The surface we are looking at belongs to the acyl carrier protein of bacterial citrate lyase. The binder covers one of its helices, the tail at its C-terminus and a serine-bearing loop, a patch that mixes charged and nonpolar side chains.

Here is the target: MEILNNAIAGTLESSDAQVQVFPQKGELNIHVESSVMNQYGRQIKLTAENTLKQLGVTEGKLIIIDKGALECTLKARIECAVFRSCGQSETNIPWEVL

And here is the starting design, a helical minibinder: GFKAARKLVAKFYKKNGKKKLIKKVAKKAGKVLKSSLSKKDRKKFLKKFKKSALQAISEEELALELRNFMKQIKKFGFKGSPESFFRRILQ

Predicted structure:
Amino acid sequence: MEILNNAIAGTLESSDAQVQVFPQKGELNIHVESSVMNQYGRQIKLTAENTLKQLGVTEGKLIIIDKGALECTLKARIECAVFRSCGQSETNIPWEVL
Amino acid sequence: GFKAARKLVAKFYKKNGKKKLIKKVAKKAGKVLKSSLSKKDRKKFLKKFKKSALQAISEEELALELRNFMKQIKKFGFKGSPESFFRRILQ
Repeated sequence: MEILNNAIAGTLESSDAQVQVFPQKGELNIHVESSVMNQYGRQIKLTAENTLKQLGVTEGKLIIIDKGALECTLKARIECAVFRSCGQSETNIPWEVL
Repeated sequence: GFKAARKLVAKFYKKNGKKKLIKKVAKKAGKVLKSSLSKKDRKKFLKKFKKSALQAISEEELALELRNFMKQIKKFGFKGSPESFFRRILQ
């Protein structure tokens, strides 16, 4: 999949994460801000990288603001933001991959 | 997996809409989490679920939220499948 437009998913509530995605050519850039950065910052970035790899996203910018989300919640927010960014969140979610 | 539950969720959403689907899911989740979470923690968790789920703009987005919800309650000790969870309340 490809990040074609700016999109956002999730919230800044406790136990959630807000994920913003932006088109960017040439590389994948992931910025993480977390209420548990010292303990989980590496794991959050790894989860984002793995999720994007599974979706076949190789280019773009992500800004992740984590408020203590479970790994499954973080993955779901990244997926939704990516799907919204390319118009696939309403009809074309690739359920077999997820 | 959640794929089998997808048809049940879609059918219910088409007939009854987002708000009724969310209400039924939260009610059953409250019952299945009694042995795993305190009353305070269940109420807080379900409040956040409802708030998040209401932001879905389509049936497919809501289904994505429900898939995540099933993973969350599994971590809290729910042992059933997503299909078994939805079958009784959505048909």

Every structure and every effect on binding that follows is computed, not observed in an experiment. Each variant is compared with the parent, the best design up to that point. Replacements are always in the binder.

## R6E and L64D

We begin with R6E and L64D. R6, in the binder's first helix, rests against the target's W95, while L64, in the fourth, touches C80, F83 and W95.

Computed binding goes down sharply, and the variant cannot be placed reliably. Burying a carboxylate among nonpolar groups is a plausible cause, though either replacement could be responsible.

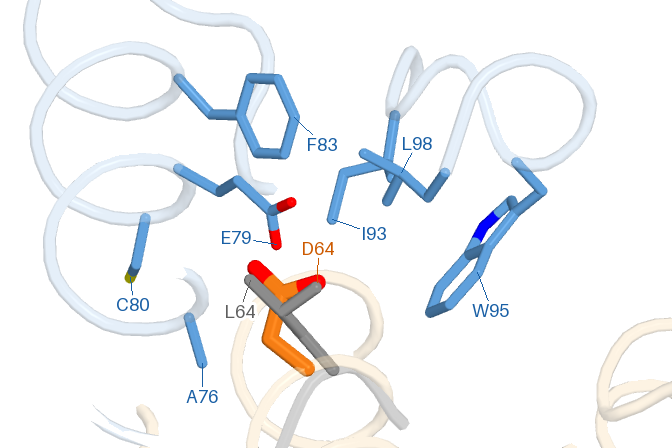
L64D overlaid on the parent's pose near the target's C80, F83 and W95, with the old side chain gray, the new one orange and target residues blue. Here and below, any dashes link polar atoms that lie close in one sampled model; the text goes by what most predictions agree on, which may be fewer bonds.

## R6E and E60R

Now R6E, beside the target's W95, is paired with E60R. E60, near the start of helix 4, hydrogen-bonds to W95 and to the target's backbone from T91 to I93.

Computed binding goes far down, leaving no dependable pose. Arginine cannot accept hydrogen bonds as glutamate does, which may matter, but both charges are reversed at once.

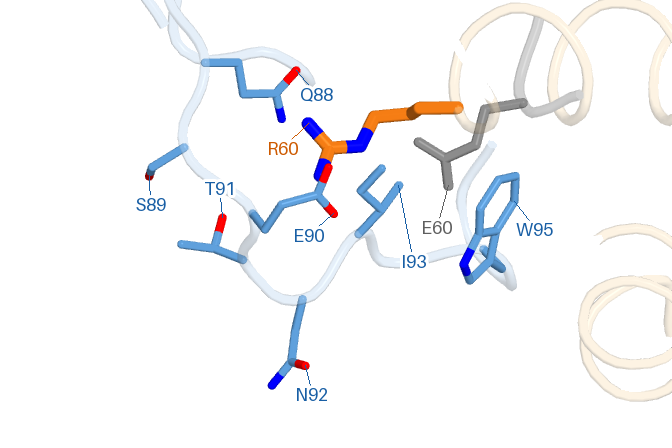
E60R with the target's T91, N92, I93 and W95.

## K3R and I57K

K3R changes a helix 1 residue with no lasting target contact. I57K changes a loop residue that leans on the target's E90.

The result is a large drop in computed binding, with no trustworthy placement. Lysine beside a glutamate sounds attractive, so the contacts offer little explanation.

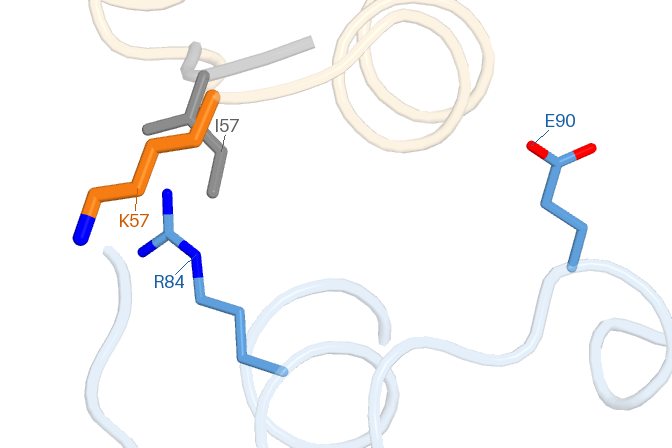
I57K with the target's R84 and E90.

## R6A and E60T

R6A and E60T shorten two side chains, the one lying against the target's W95 and the one bonded to its T91–I93 backbone.

Computed binding goes down steeply, and the pose is uncertain. Perhaps the shorter residues cannot reach their partners; we cannot separate their effects.

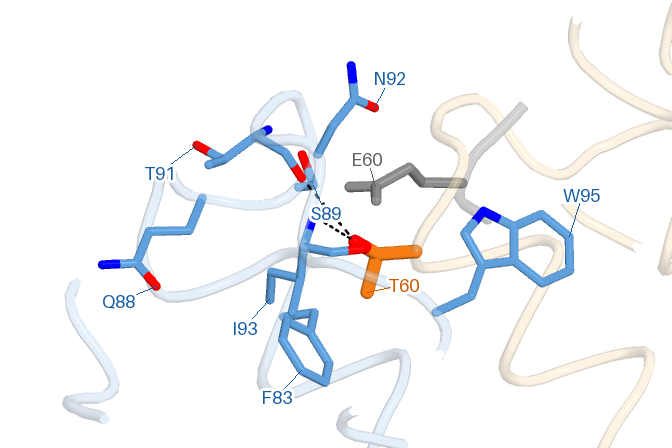
E60T with the target's T91, N92, I93 and W95.

## E60F and R67Q

Next come E60F and R67Q. E60 holds that same target loop, and R67, further along helix 4, touches the target's W95 and L98 and hydrogen-bonds to the L98 backbone.

Down goes computed binding, by a wide margin and without a reliable pose. The ring may be too bulky, or glutamine may miss the tail that arginine reaches.

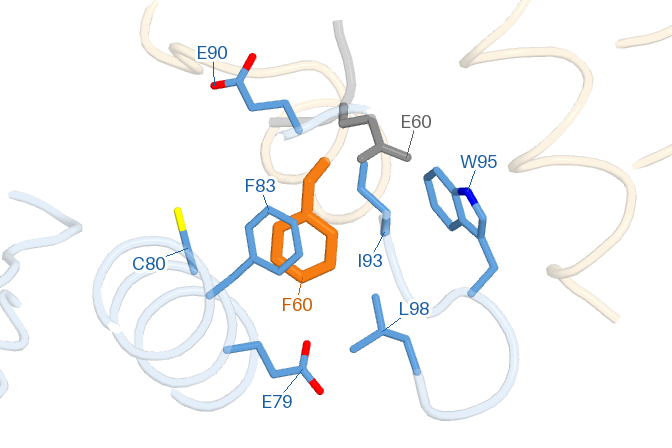
E60F with the target's F83, E90, I93 and W95.

## K3S and E61K

K3S alters a residue with no regular partner. E61K, in helix 4, replaces a glutamate that touches the target's C80, hydrogen-bonds to S89 and forms a salt bridge with R84.

Computed binding goes down heavily, and no clear docking emerges. Suspicion falls on the lysine, which would put a positive charge beside the target's R84.

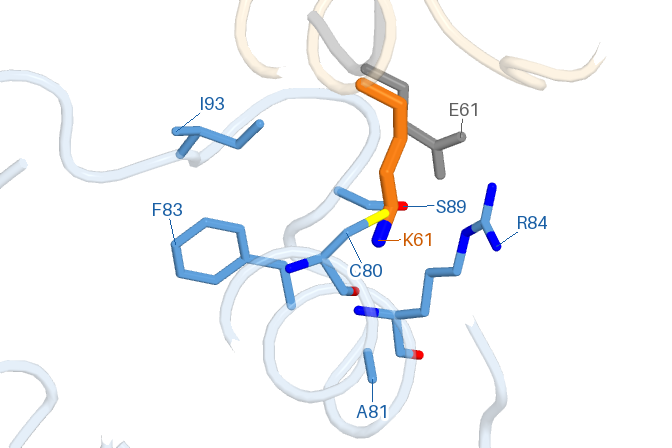
E61K overlaid on the parent's pose, with the target's C80, R84 and S89.

## E61K

What about E61K alone, changing only that partner of the target's R84?

Computed binding again goes far down, with the placement unresolved. This replacement is therefore enough to do the damage, probably by turning attraction into repulsion.

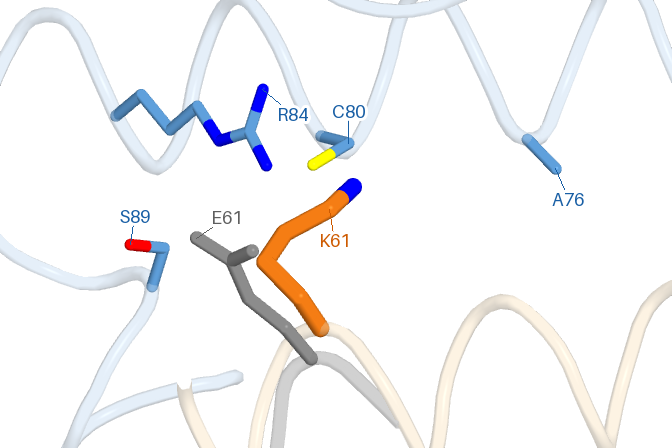
E61K laid onto the parent's pose, with the target's A76, C80, R84 and S89.

## E61Q and E65F

E61Q and E65F neutralize two helix 4 glutamates, which form salt bridges with the target's R84 and R77 respectively.

Computed binding holds about level, so we keep the parent. In a shifted pose, Q61 touches the target's C80 and hydrogen-bonds to E90, while F65 lies over C72, T73 and A76. These contacts may make up for the lost bridges. Position 61 can evidently do without its charge in this combination.

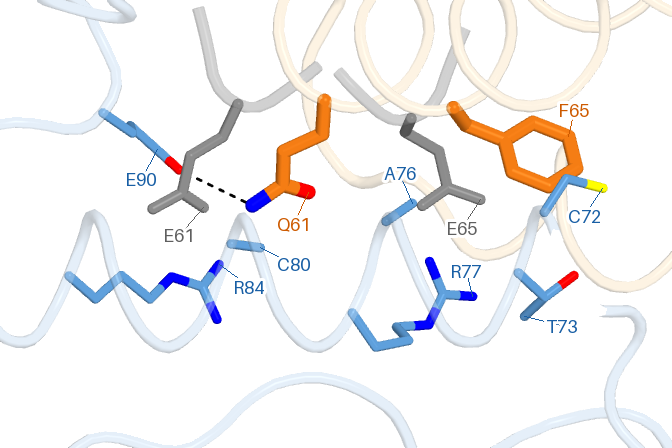
E61Q and E65F with the target's C72, T73, R77, C80 and R84.

## R6L

R6L replaces the helix 1 arginine that rests against the target's W95.

Computed binding goes up strongly, and this variant becomes the parent. Leucine still touches W95, and the pose shifts. The binder's F45 meets the target's L70, K48 trades hydrogen bonds with S14 for one with the G68 backbone, and K51 loses its bridge to E13.

Leucine may suit the indole ring better than a charged side chain does. The same rearrangement brought no gain in the previous variant, so it cannot alone explain this one.

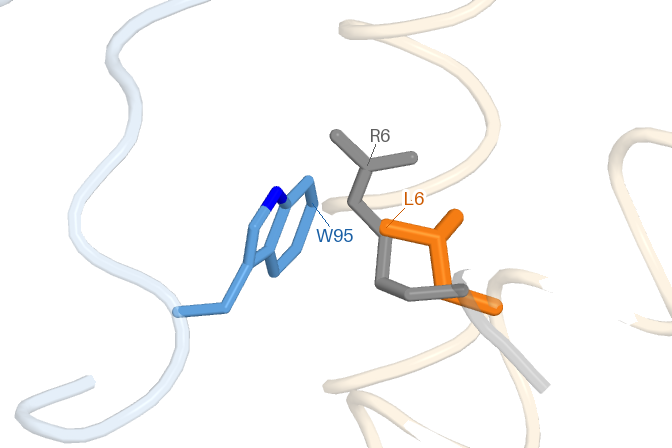
R6L with the target's W95.

## E60K

In this parent, E60 touches the target's I93 and sits close to E90, a like charge. The replacement is E60K.

Computed binding goes down drastically, and the pose is no longer dependable. Pairing with E90 would seem favorable, but lysine might instead be repelled by the target's nearby R84.

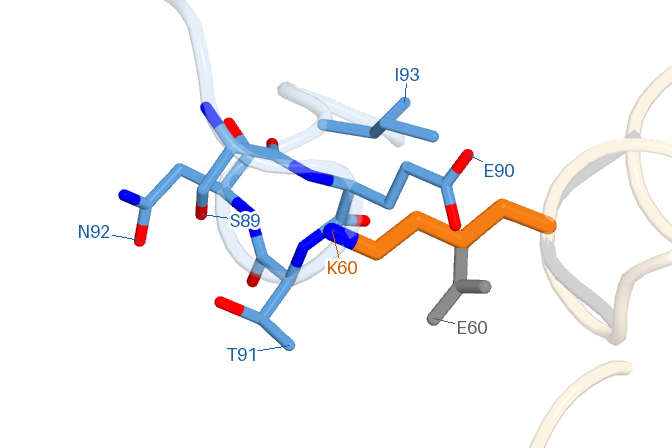
E60K overlaid on the parent's pose, with the target's E90, T91 and I93.

## N68E and P82K

N68E changes a helix 4 residue that touches the target's C72 and hydrogen-bonds to E79. P82K changes a helix 5 residue with no persistent contact.

Computed binding goes up, and both replacements are carried forward. E68 lies along the target's C72, K75, A76 and E79, despite sharing the charge of E79. K82 hydrogen-bonds to the target's L98 backbone, a bond that R67 gives up, and the binder's V9 now reaches W95 and L98. Broader coverage of helix and tail may be the reason, but neither replacement earns the credit alone.

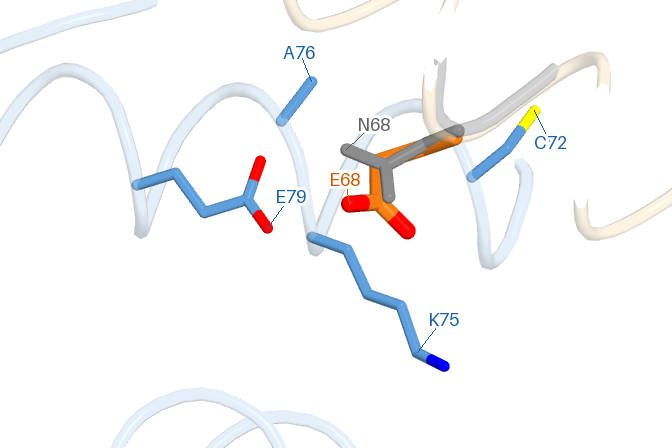
N68E with the target's C72, K75, A76 and E79.

## E59Q

At the start of helix 4, E59 touches and hydrogen-bonds to the target's W95. Here we have E59Q.

Computed binding is essentially unchanged, and the parent stays. Glutamine keeps the contact without the hydrogen bond, and the binder's L66 loses touch with W95. That bond appears dispensable.

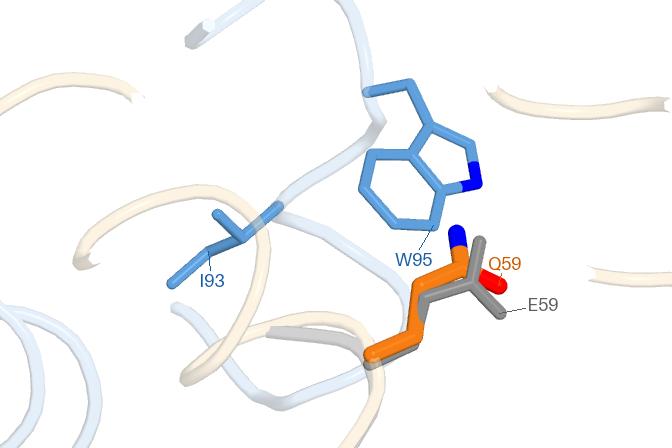
E59Q with the target's I93 and W95.

## L64F and Q72L

L64F enlarges a residue nestled among the target's A76, E79, C80, F83 and V97. Q72L, later in helix 4, replaces one that touches the target's C72 and hydrogen-bonds to its backbone.

This time computed binding goes down. F64 keeps the same neighbors, and L72 touches C72 without the hydrogen bond. The binder's K75 also loses its bridge to the target's E71. Crowding at 64 or the missing bond at 72 could account for the decline.

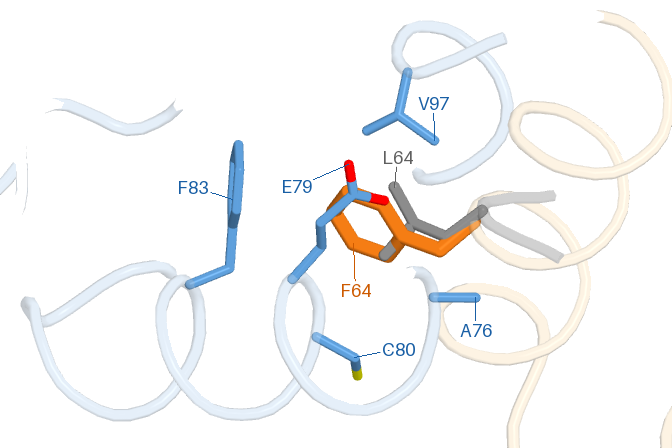
L64F with the target's A76, E79, C80, F83 and V97.

## E68N and Q72L

E68N restores asparagine where glutamate spans the target's C72, K75, A76 and E79. With it comes Q72L, at the residue bonded to the C72 backbone.

Again, computed binding goes down. N68 hydrogen-bonds to the target's E79 and C72 backbone but no longer covers K75 or A76, while L72 keeps only a nonpolar contact with C72. Q72L is common to this decline and the previous one, which makes it a suspect, although it is never tested alone.

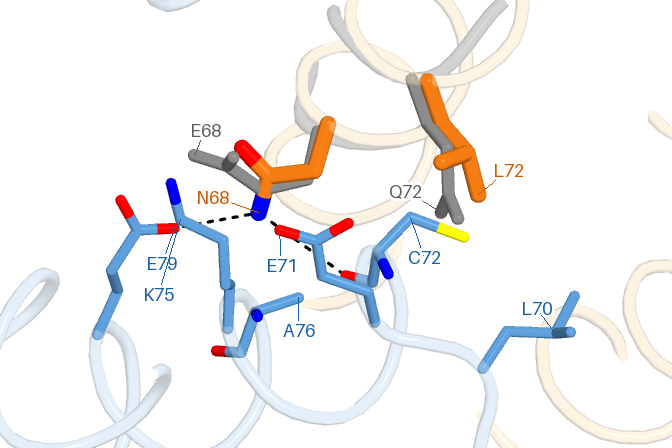
E68N and Q72L with the target's C72, K75, A76 and E79.

## E65R and E68R

E65R and E68R reverse two charges on helix 4. E65 hydrogen-bonds to the target's T73 and bridges to R77, and E68 lies against the target's K75 and E79.

Computed binding goes a long way down, and the binder finds no convincing position. The likely trouble is that arginines now face the target's K75 and R77.

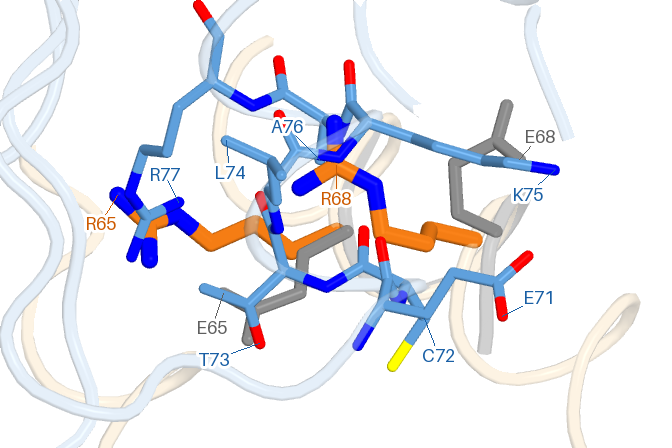
E65R and E68R overlaid on the parent's pose, with the target's T73, K75 and R77.

## E60L

By now E60 touches the target's C80 and I93 and forms a salt bridge with R84. Consider E60L.

Computed binding scarcely moves, so the parent stands. Leucine touches the target's C80, E90 and I93, and this packing may offset the lost bridge. Glutamate is not essential here, although the earlier replacements at 60 were made in other parents.

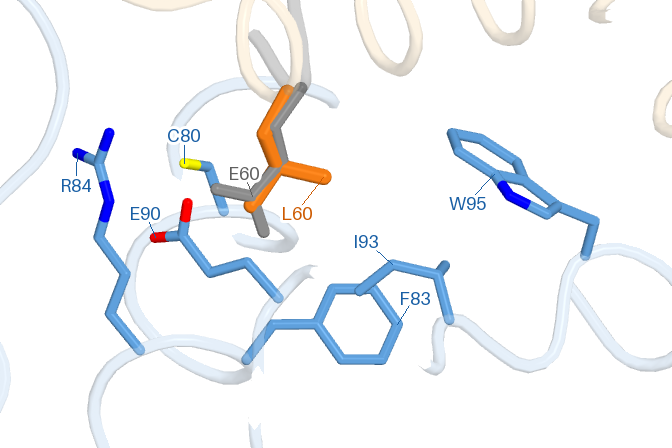
E60L with the target's C80, R84, E90 and I93.

## V9I and F69L

V9I adds a carbon to a helix 1 residue touching the target's W95 and L98. F69L shrinks a helix 4 residue resting on the target's C72.

For this pair, computed binding goes down. I9 has no stable target contact, L69 only grazes C72, and the binder's L6 and A10 lose contacts with the tail. Shape seems to matter even among nonpolar residues, though the blame cannot be divided.

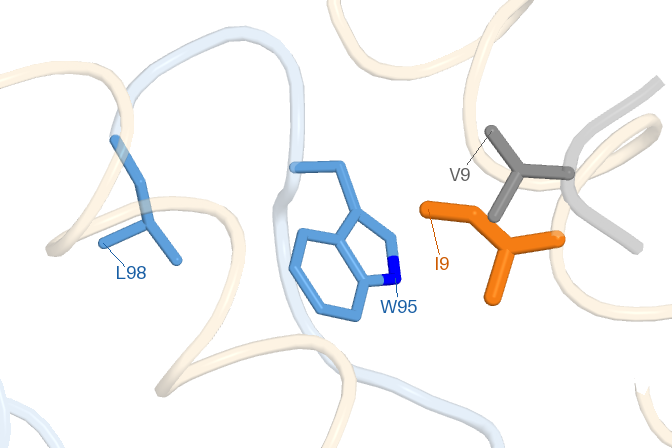
V9I with the target's W95 and L98.

## L6R and R67H

L6R returns arginine to a position now touching the target's W95, E96 and L98. R67H replaces a residue that bridges to the target's E79, bonds to the V97 backbone and touches L98.

Computed binding stays about where it was, and we retain the parent. R6 touches only W95, while H67 lies against W95 and L98. This is surprising after the gain from R6L. Histidine or the intervening replacements may compensate, but the contacts do not settle it.

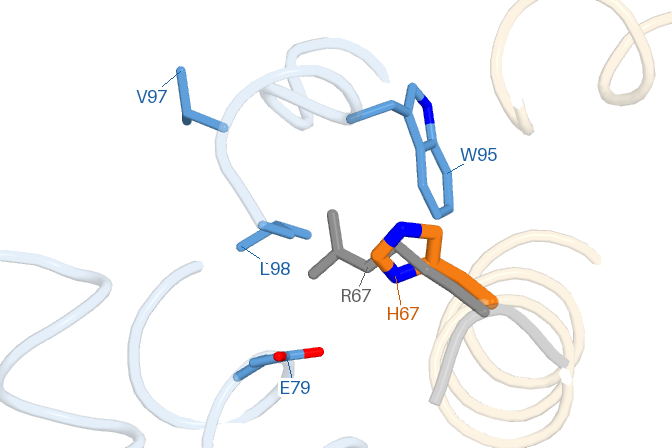
R67H with the target's E79, W95, V97 and L98.

## E61L and K75H

E61L replaces the glutamate that touches the target's C80 and bridges to R84. K75H changes the binder's K75, which bridges to the target's E71 and sits near the target's own K75.

Computed binding goes down markedly. L61 touches the target's R77 instead, and H75 keeps no consistent contact. Losing both bridges without much in return is a plausible explanation, though neither loss is isolated.

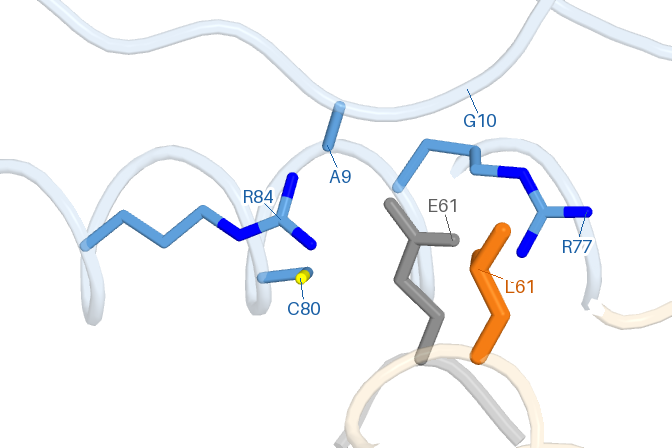
E61L with the target's R77, C80 and R84.

## What the target wants

The best design overall carries R6L, N68E and P82K. Its computed binding is far above that of the start, and its interface is predicted with confidence.

Its sequence is: GFKAALKLVAKFYKKNGKKKLIKKVAKKAGKVLKSSLSKKDRKKFLKKFKKSALQAISEEELALELREFMKQIKKFGFKGSKESFFRRILQ

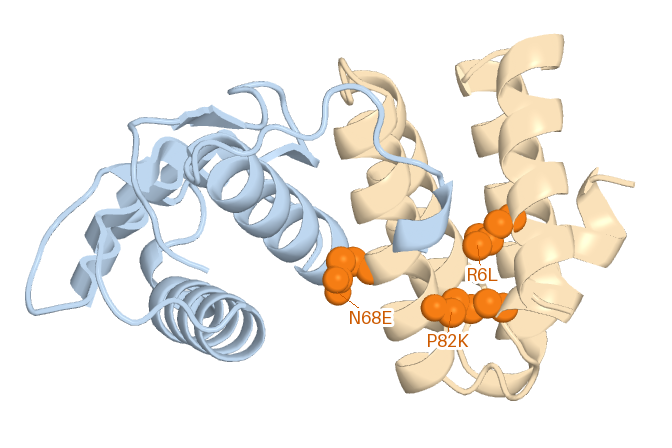
The whole final complex, with the target pale blue, the binder pale orange and side chains that differ from the start as orange spheres.

The predictions favor a largely nonpolar cradle for the target's W95 and L98, with the binder's L6 and V9 among its supports. Leucine at 6 is the only replacement that raises computed binding by itself, although arginine is tolerated later alongside H67.

Along the target's helix, they favor helix 4 placing leucine at 64 near C80 and F83, with F69 and Q72 against C72. Around these, E61 pairs with the target's R84, E65 with R77 and the binder's K75 with E71. E68 and K82, which bonds to the target's tail, are favored as a pair. There is some latitude: glutamine at 59, leucine at 60, or Q61 together with F65 each leave computed binding about level.

Above all, the predictions argue against positive charge at binder positions 60 and 61, or at 65 and 68 together, on a target face that already carries K75, R77 and R84. More tentatively, since these changes come only in pairs, they discourage charge or extra bulk at 64, leucine at 72, and reshaping the side chains at 9 and 69.